Biochemist: The target is a predicted 3'-5' exonuclease PolB-like domain-containing protein from a Deltaproteobacteria bacterium.

Target sequence: MKIFFFDIETVPTEQSLRDSGVIGAQILLDEAEIIKKLSLSAATARILCLGYAIEPQPDSPVEILQGEETEIIRSFWKLAADCHLFVGHNILDFDLRFIYQRSIIHQIKPSREIPFTRFRNNPIYDTMHEWSKWGREHASLDLLARALGIPSPKEGLDGSKVYPYYCAGKLPDICDYCKRDVETVRQVYRRLTFAKQSSQSLIV

Starting nanobody, numbered sequentially rather than by an antibody scheme: QLQLVESGGGLVQAGGSMRLSCAASRNGPVWMAGWHRQAPGKQRELVAKIIIRVADYADSVKGRFTISRDNTKNTVYLQMNSLKVEDTAVYYCAAESAETLRNYWGQGTQVTVSS

Folding the sequences together gives this model.
């Protein structure tokens, strides 16, 4: 059984920055707040990078896809073609949906059907919904990691800072945060499923 | 705190050129920067701004002014060519820190264009 763990980071498209007036305005706007809102929709934003790990290879390193969005999307669908389970935090409501929507915009055919079925954990295992048991309380990945005692960076990258970091030439930092989030998701998944930890013996 | 230090202002004859510089402190990565100006008795107005490599200009300065950025020096420049008397103003550098998402302003530098 192949399991695909992933996370994305998004930034506004150049066109959406022009349409919103962030680019082209002759007066100052509330650019940071506008950019934050634009980054949440596949109609106004694009994938900046995608972090992933694919099992059954335990402790496989987290990889990063970056560069041209069309190449990120094509690589995602190539990797996804023979995977059985898709795991992430809030991926049902954001990451996987975003990838599908960007695929439609670029006319890139998905390699397979992945049904977006609520109240199920296969083929989409969303750690946010599995933790809440599909209840109304939704924990952030950071909060969930802390509650489970999983080592997590105390300073994550707030999504509102992704585009400012990108503009400041800090794409490597963004990619590093994305990789760390994928590793955190993988460890949360193992805790939620009572899986054996791959790097430690429980025999101690 | 991000600190911005302007330099390069002064007196210039109409038709002349001048280059303003704005150096940001090394502890404040900047994602958006720009130049504003305030003439006597007028409101402060945006002259130019830059995000990554995309520059926007006020209509009154298009084709005469060029904003540019040197990320290795964390410095923003305003090249002002074909200066006119109406360009006389205090010029302010402004920038937004990627760390704080707040705007910071320099102290301003006087540009005076004589006929």
């Amino acid at each position: 059984m192949k399991i695909f763990f992933f996370d994305i980071e998004t930034v506004p498209t150049e066109q959406s920055l022009r349409d919103s007036g962030v680019i082209g305005a002759q007066i100052l706007l509330d650019e940071a707040e506008i950019i934050k809102k634009l980054s949440l929709s596949a109609a106004t934003a694009r994938i900046l990078c995608l972090g992933y790990a694919i099992e059954p290879q335990p402790d496989s390193p987290v990889e990063i896809l970056q560069g041209e969005e069309t190449e990120i999307i094509r690589s995602f669908w190539k990797l996804a073609a023979d995977c059985h389970l898709f795991v992430g935090h809030n991926i049902l409501d954001f990451d996987l949906r975003f990838i599908y929507q960007r695929s439609i915009i670029h006319q890139i055919k998905p390699s397979r059907e992945i049904p977006f079925t609520r109240f199920r954990n296969n083929p989409i295992y969303d750690t946010m919904h599995e933790w809440s048991k599909w209840g109304r309380e939704h924990a952030s990945l950071d909060l969930l990691a802390r509650a489970l005692g999983i080592p997590s960076p105390k300073e994550g990258l707030d999504g509102s800072k992704v585009y400012p970091y990108y503009c400041a030439g800090k794409l490597p930092d963004i990619c590093d945060y994305c990789k760390r989030d994928v590793e955190t998701v993988r460890q949360v998944y193992r805790r939620l499923t009572f899986a054996k930890q791959s790097s430690q013996s429980l025999i101690v | 705190q991000l600190q911005l230090v302007e330099s390069g202002g002064g007196l210039v004859q109409a038709g002349g050129s001048m280059r303003l510089s704005c150096a940001a402190s090394r502890n404040g990565p900047v994602w958006m920067a720009g130049w504003h100006r305030q003439a006597p008795g007028k409101q402060r107005e945006l002259v130019a701004k830059i995000i990554i490599r995309v520059a926007d200009y006020a209509d009154s300065v298009k084709g005469r002014f060029t904003i540019s950025r040197d990320n290795t020096k964390n410095t923003v420049y305003l090249q002002m060519n074909s200066l006119k008397v109406e360009d006389t103003a205090v010029y302010y550098c402004a920038a937004e820190s990627a760390e704080t998402l707040r705007n910071y302003w320099g102290q301003g530098t006087q540009v005076t264009v004589s006929s």

Structural biologist: All the structures and binding effects we discuss are computed, not measured in a laboratory.

Biochemist: The first round makes G28S, M32L and N103R in the binder. Of the old residues, only M32 has a steady contact, with target E31. Is predicted binding gained or reduced?

Structural biologist: Gained, and all three mutations carry forward. L32 still meets target E31, and S28 has no steady partner. R103, in CDR3, forms a salt bridge with target E31, rests against L28 and hydrogen-bonds to the L29 backbone. Binder W31 also picks up target E31 and A32. The arginine is the likeliest contributor, though this round doesn't isolate it.

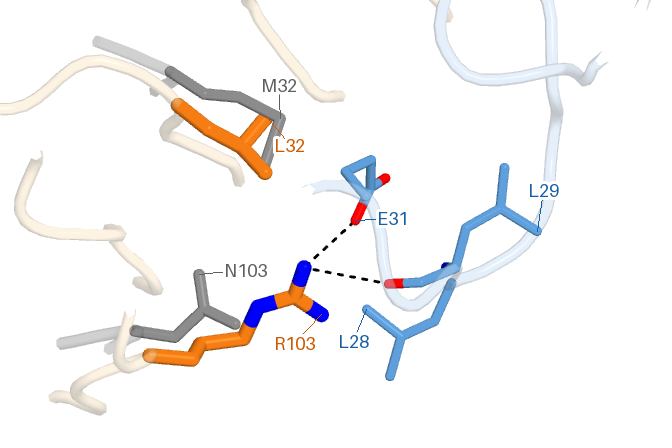
N103R and M32L near target L28, L29 and E31, with old side chains gray, new ones orange and target residues blue. These views use one predicted model apiece and draw its polar contacts as dashes; a bond that most other predictions lack is treated as absent in the text.

Biochemist: Next come L32I and E99I. L32 touches target E31, while E99 in CDR3 hydrogen-bonds to target Y165 and, through its backbone, K161. Could these cost the binder some grip?

Structural biologist: Yes, the predicted grip loosens sharply, and no reliable binding pose emerges. Isoleucine branches close to the backbone and might distort either site, but I can't separate the two.

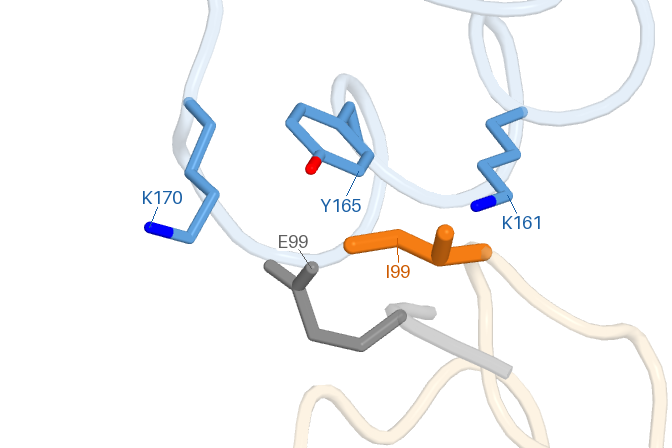
E99I overlaid on the earlier design's pose, near target K161, Y165 and K170.

Biochemist: I'm curious whether I52M with L101D holds the target more firmly than the best design so far. I52 in CDR2 touches target C167, and L101 in CDR3 lies against target S160, K161 and P164.

Structural biologist: No, far less firmly in the prediction. M52 reaches target Y166 as well as C167, but D101 only grazes K161. Binder D59 loses its hydrogen bond to target Q26, and R103 loses target L28 and L29. I suspect a short, charged aspartate can't replace leucine's nonpolar packing.

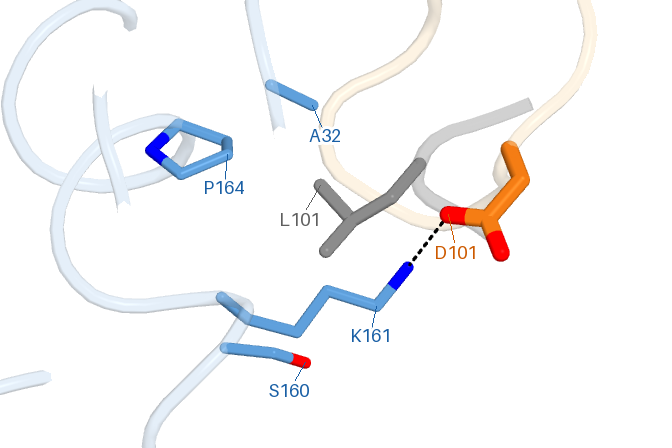
L101D beside target A32, S160, K161 and P164.

Biochemist: A98, in CDR3, sits against target P164 and Y165. Is binding gained or reduced with A98V?

Structural biologist: Reduced, as modelled. Valine touches the same residues, so its extra bulk finds no new partner and may crowd a snug site.

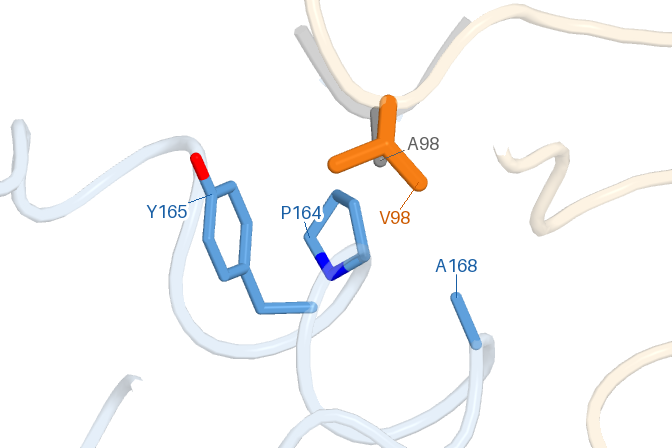
A98V beside target P164, Y165 and A168.

Biochemist: Now take I52F, A58L and A98D. I52 meets target C167, A58 in CDR2 brushes Q26, and A98 meets P164 and Y165. Could the grip suffer?

Structural biologist: Yes, it's predicted to loosen greatly, with no dependable pose. Burying a charge at alanine's close-fitting site could be costly, though either larger CDR2 side chain might also interfere.

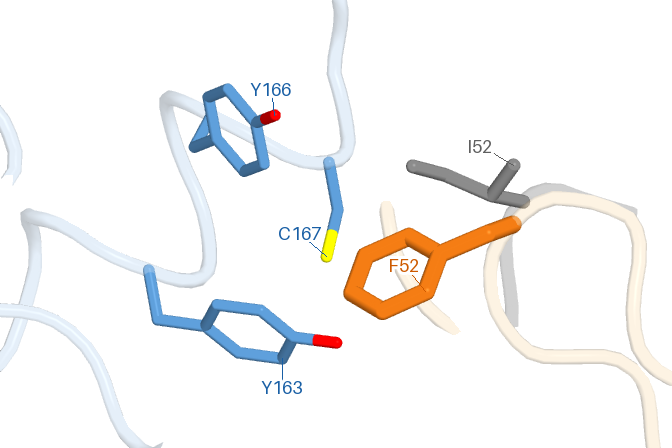
I52F overlaid on the earlier design's pose, near target Y163, Y166 and C167.

Biochemist: V54, in CDR2, rests on target I23. Does V54Y leave the target more firmly bound?

Structural biologist: Yes, more firmly by prediction, making this the best design so far. Tyrosine keeps target I23 and adds packing and a hydrogen bond with E14. Its ring probably preserves the nonpolar contact while extending a hydroxyl to a partner valine couldn't reach.

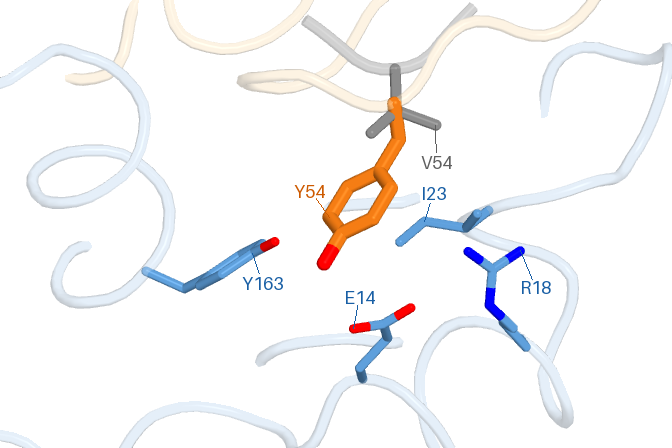
V54Y beside target E14, R18, I23 and Y163.

Biochemist: W31, in CDR1, touches target E31, A32, I35, P164 and C167, and A98 still meets P164 and Y165. Is binding gained or reduced with W31Y plus A98V?

Structural biologist: Greatly reduced in the prediction, with no trustworthy pose. A98V alone did less harm earlier, which suggests that shrinking the tryptophan adds to the damage.

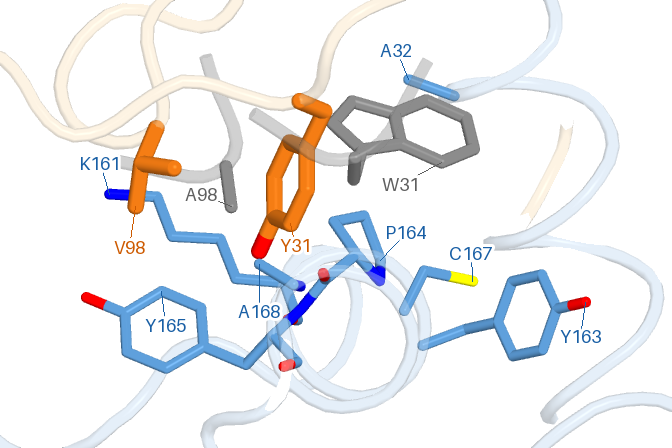
W31Y and A98V overlaid on the earlier design's pose, near target A32, Y163, P164, Y165 and C167.

Biochemist: Could A98V alone, at that same contact with target P164 and Y165, cost grip now that the binder has Y54?

Structural biologist: Yes, the modelled grip loosens again. Valine keeps both contacts, and binder E99 even gains a hydrogen bond to target Y165. The contacts don't explain the loss, but crowding remains plausible.

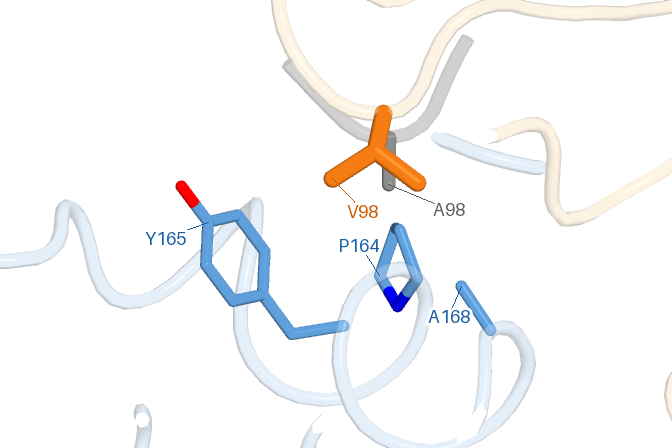
A98V beside target P164, Y165 and A168.

Biochemist: L32 lies against target E31, and I52 against target C167. I wonder whether L32W with I52G binds more firmly.

Structural biologist: No, it's expected to bind far less firmly, and its placement is uncertain. Tryptophan may be too large at 32, while glycine removes the packing side chain at 52 and could slacken CDR2. Either might be responsible.

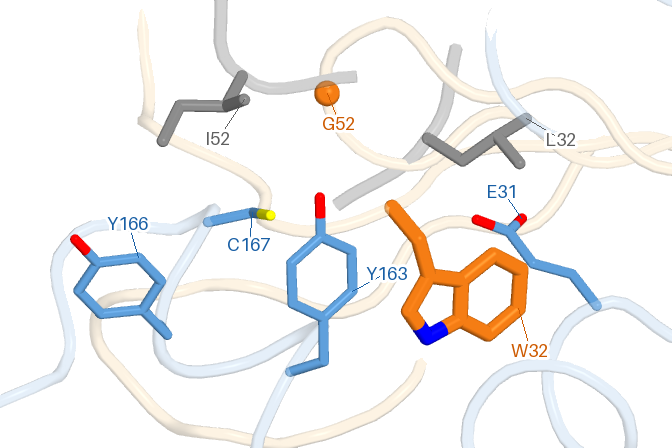
I52G and L32W with target E31, Y163, Y166 and C167.

Biochemist: What about L32M with R53E? L32 contacts target E31, and R53 in CDR2 only skims target E14. Is binding gained or reduced?

Structural biologist: Predicted binding is gained, and both mutations join the best design so far. M32, the starting residue, again meets target E31. E53 has no steady contact, but its neighbour I52 now reaches target Y166. Flexible methionine may fit better, or the charge reversal may resettle CDR2. The contacts don't tell us which.

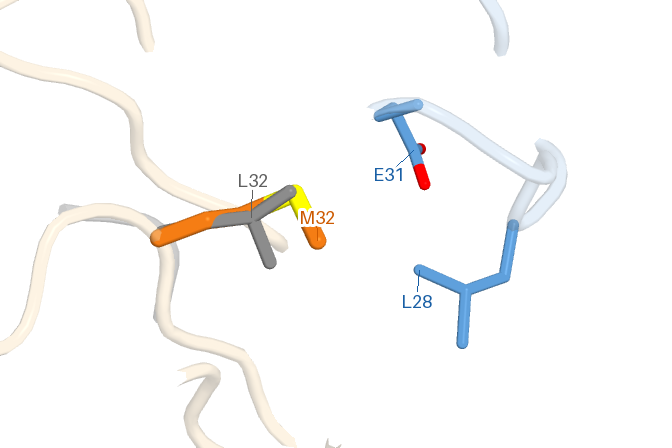
L32M beside target L28 and E31.

Biochemist: Binder W31 now touches target E31, A32, I35, Y163, P164 and C167. Could W31H cost some grip?

Structural biologist: Yes, the computed grip loosens drastically. Histidine retains only target P164. Tryptophan's broad double ring seems necessary to span these helical stretches of the target, which also fits the round containing W31Y.

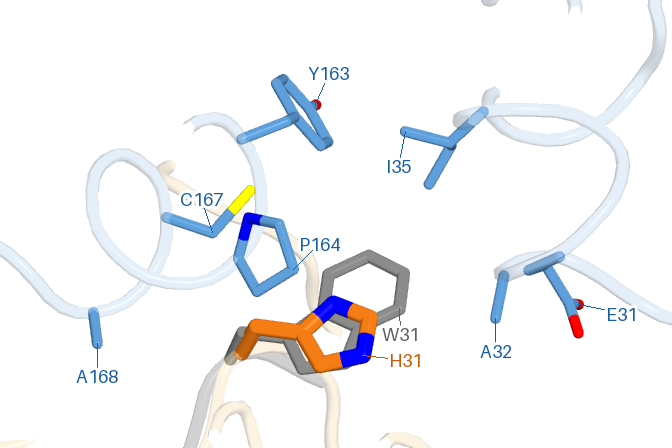
W31H among target E31, A32, I35, Y163, P164 and C167.

Biochemist: L101 lies along target S160, K161 and P164. Would L101H hold the target more firmly than the best design so far?

Structural biologist: No, far less firmly, as modelled. Histidine hydrogen-bonds to target S160 and touches A32 and K161, but gives up P164. Binder E99 gains a hydrogen bond to target Y165, while R103 loses its own to L29. As with aspartate, polar chemistry seems a poor substitute for leucine's fit against the proline.

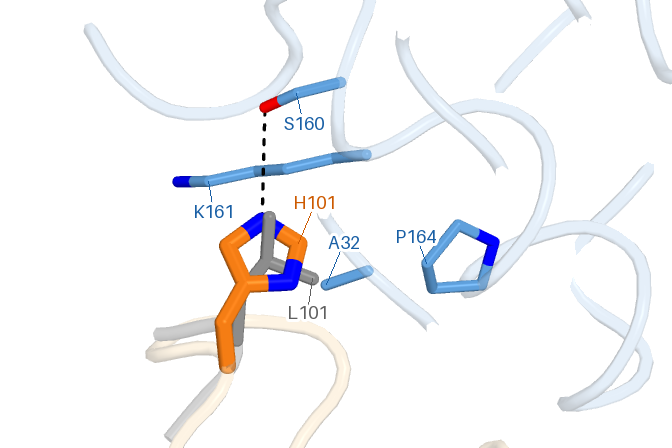
L101H beside target A32, S160, K161 and P164.

Biochemist: Y54 hydrogen-bonds to target E14 and leans on I23. Is binding gained or reduced with Y54R?

Structural biologist: Reduced, according to the prediction. Arginine keeps target I23 and forms a salt bridge with E14, but it also brings positive charge close to target R18. That repulsion may offset the attraction, a problem neutral tyrosine avoids.

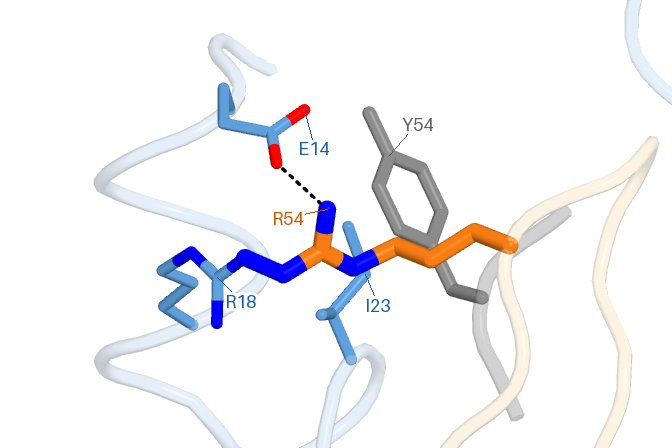
Y54R beside target E14, R18 and I23.

Biochemist: Y57, in CDR2, makes glancing contact with target Q26. Could Y57T weaken the grip?

Structural biologist: Yes, the predicted grip loosens. Threonine just brushes target A25. Such faint contacts explain little, so perhaps the tyrosine supports the binder's own structure.

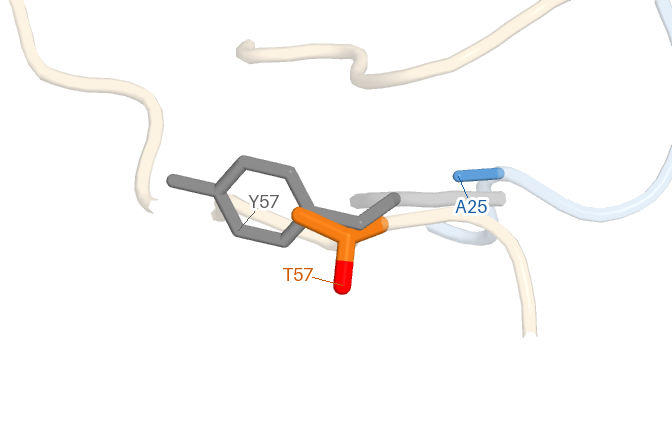
Y57T beside target A25.

Biochemist: D56, in CDR2, hydrogen-bonds to the backbone of target G24, and E99's backbone bonds to target K161. I'm curious whether D56S with E99A binds more firmly.

Structural biologist: No, less firmly in the model. Both bonds survive, and S56 touches target G24 and A25. However, binder D59 loses its bond to target Q26, and R103 loses L28 and L29. Either acidic residue may help position other parts of the interface.

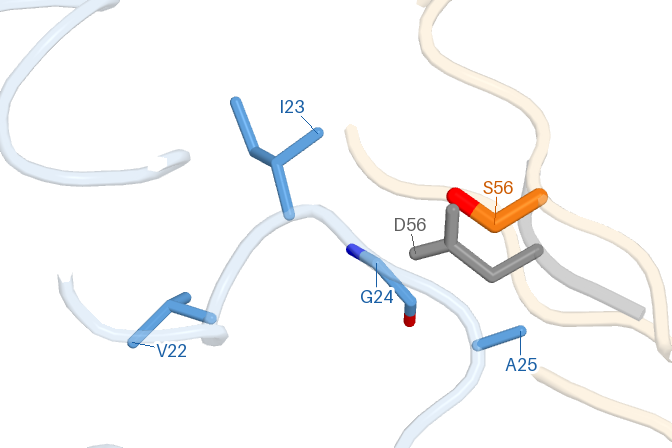
D56S beside target V22, I23, G24 and A25.

Biochemist: P29, in the binder's CDR1, rests against target K170. Is binding gained or reduced with P29L?

Structural biologist: Neither; predicted binding is about the same, so proline stays. Leucine keeps target K170 and adds Y165, and binder D56 picks up target I23, but W31 loses target E31. Those changes may roughly cancel.

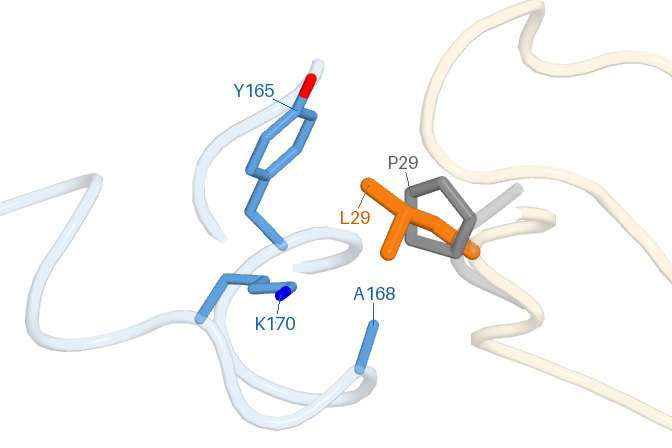
P29L beside target Y165, A168 and K170.

Biochemist: E99 bonds to target K161 through its backbone. Could E99I alone cost the binder some grip?

Structural biologist: Yes, the computed grip loosens severely. The backbone bond persists, but binder L46 loses target I27, and R103 loses L28 and L29. R103 lost the same contacts in the round containing E99A, so glutamate may help hold CDR3 in a shape that nonpolar replacements disturb.

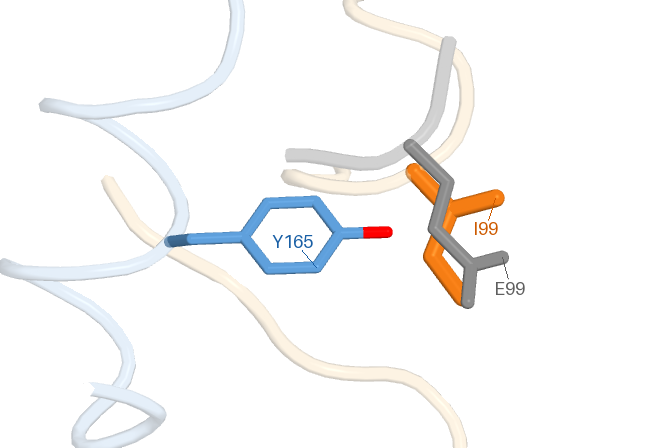
E99I beside target Y165.

Biochemist: Which design is best overall?

Structural biologist: The one from the L32M and R53E round. It differs from the start by G28S, R53E, V54Y and N103R, and is predicted to bind far better, with a confidently modelled interface.

Its sequence: QLQLVESGGGLVQAGGSMRLSCAASRNSPVWMAGWHRQAPGKQRELVAKIIIEYADYADSVKGRFTISRDNTKNTVYLQMNSLKVEDTAVYYCAAESAETLRRYWGQGTQVTVSS

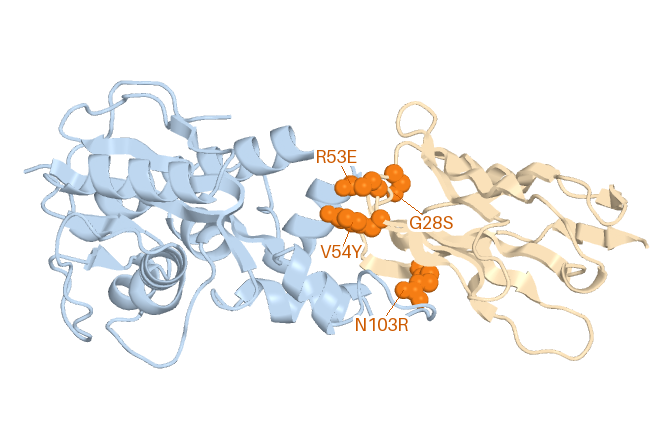
The whole final complex, with the target pale blue, the binder pale orange and side chains that differ from the start as orange spheres.

Biochemist: So what does this target want from a binder?

Structural biologist: The predictions favor closely fitted nonpolar side chains along the target's helical surface from S160 to C167. The binder supplies a broad tryptophan at 31, a small alanine at 98 and leucine at 101, all meeting target P164, with isoleucine at 52 against Y166 and C167.

Around target E31, they favor a design with methionine at 32 and salt bridges from K49 and R103, though K49 was never varied. Tyrosine at 54 suits the mixed patch of target E14 and I23. The target loop from V22 to L29 takes hydrogen bonds from binder K49, D56, D59 and R103, and packing from framework residues H36 and L46.

They also favor keeping binder Y57 and E99 despite their modest contacts, while position 29 tolerates leucine. They argue against smaller rings at 31, extra bulk at 98, polar residues at 101 and positive charge at 54, even when the replacement offers a new hydrogen bond or salt bridge.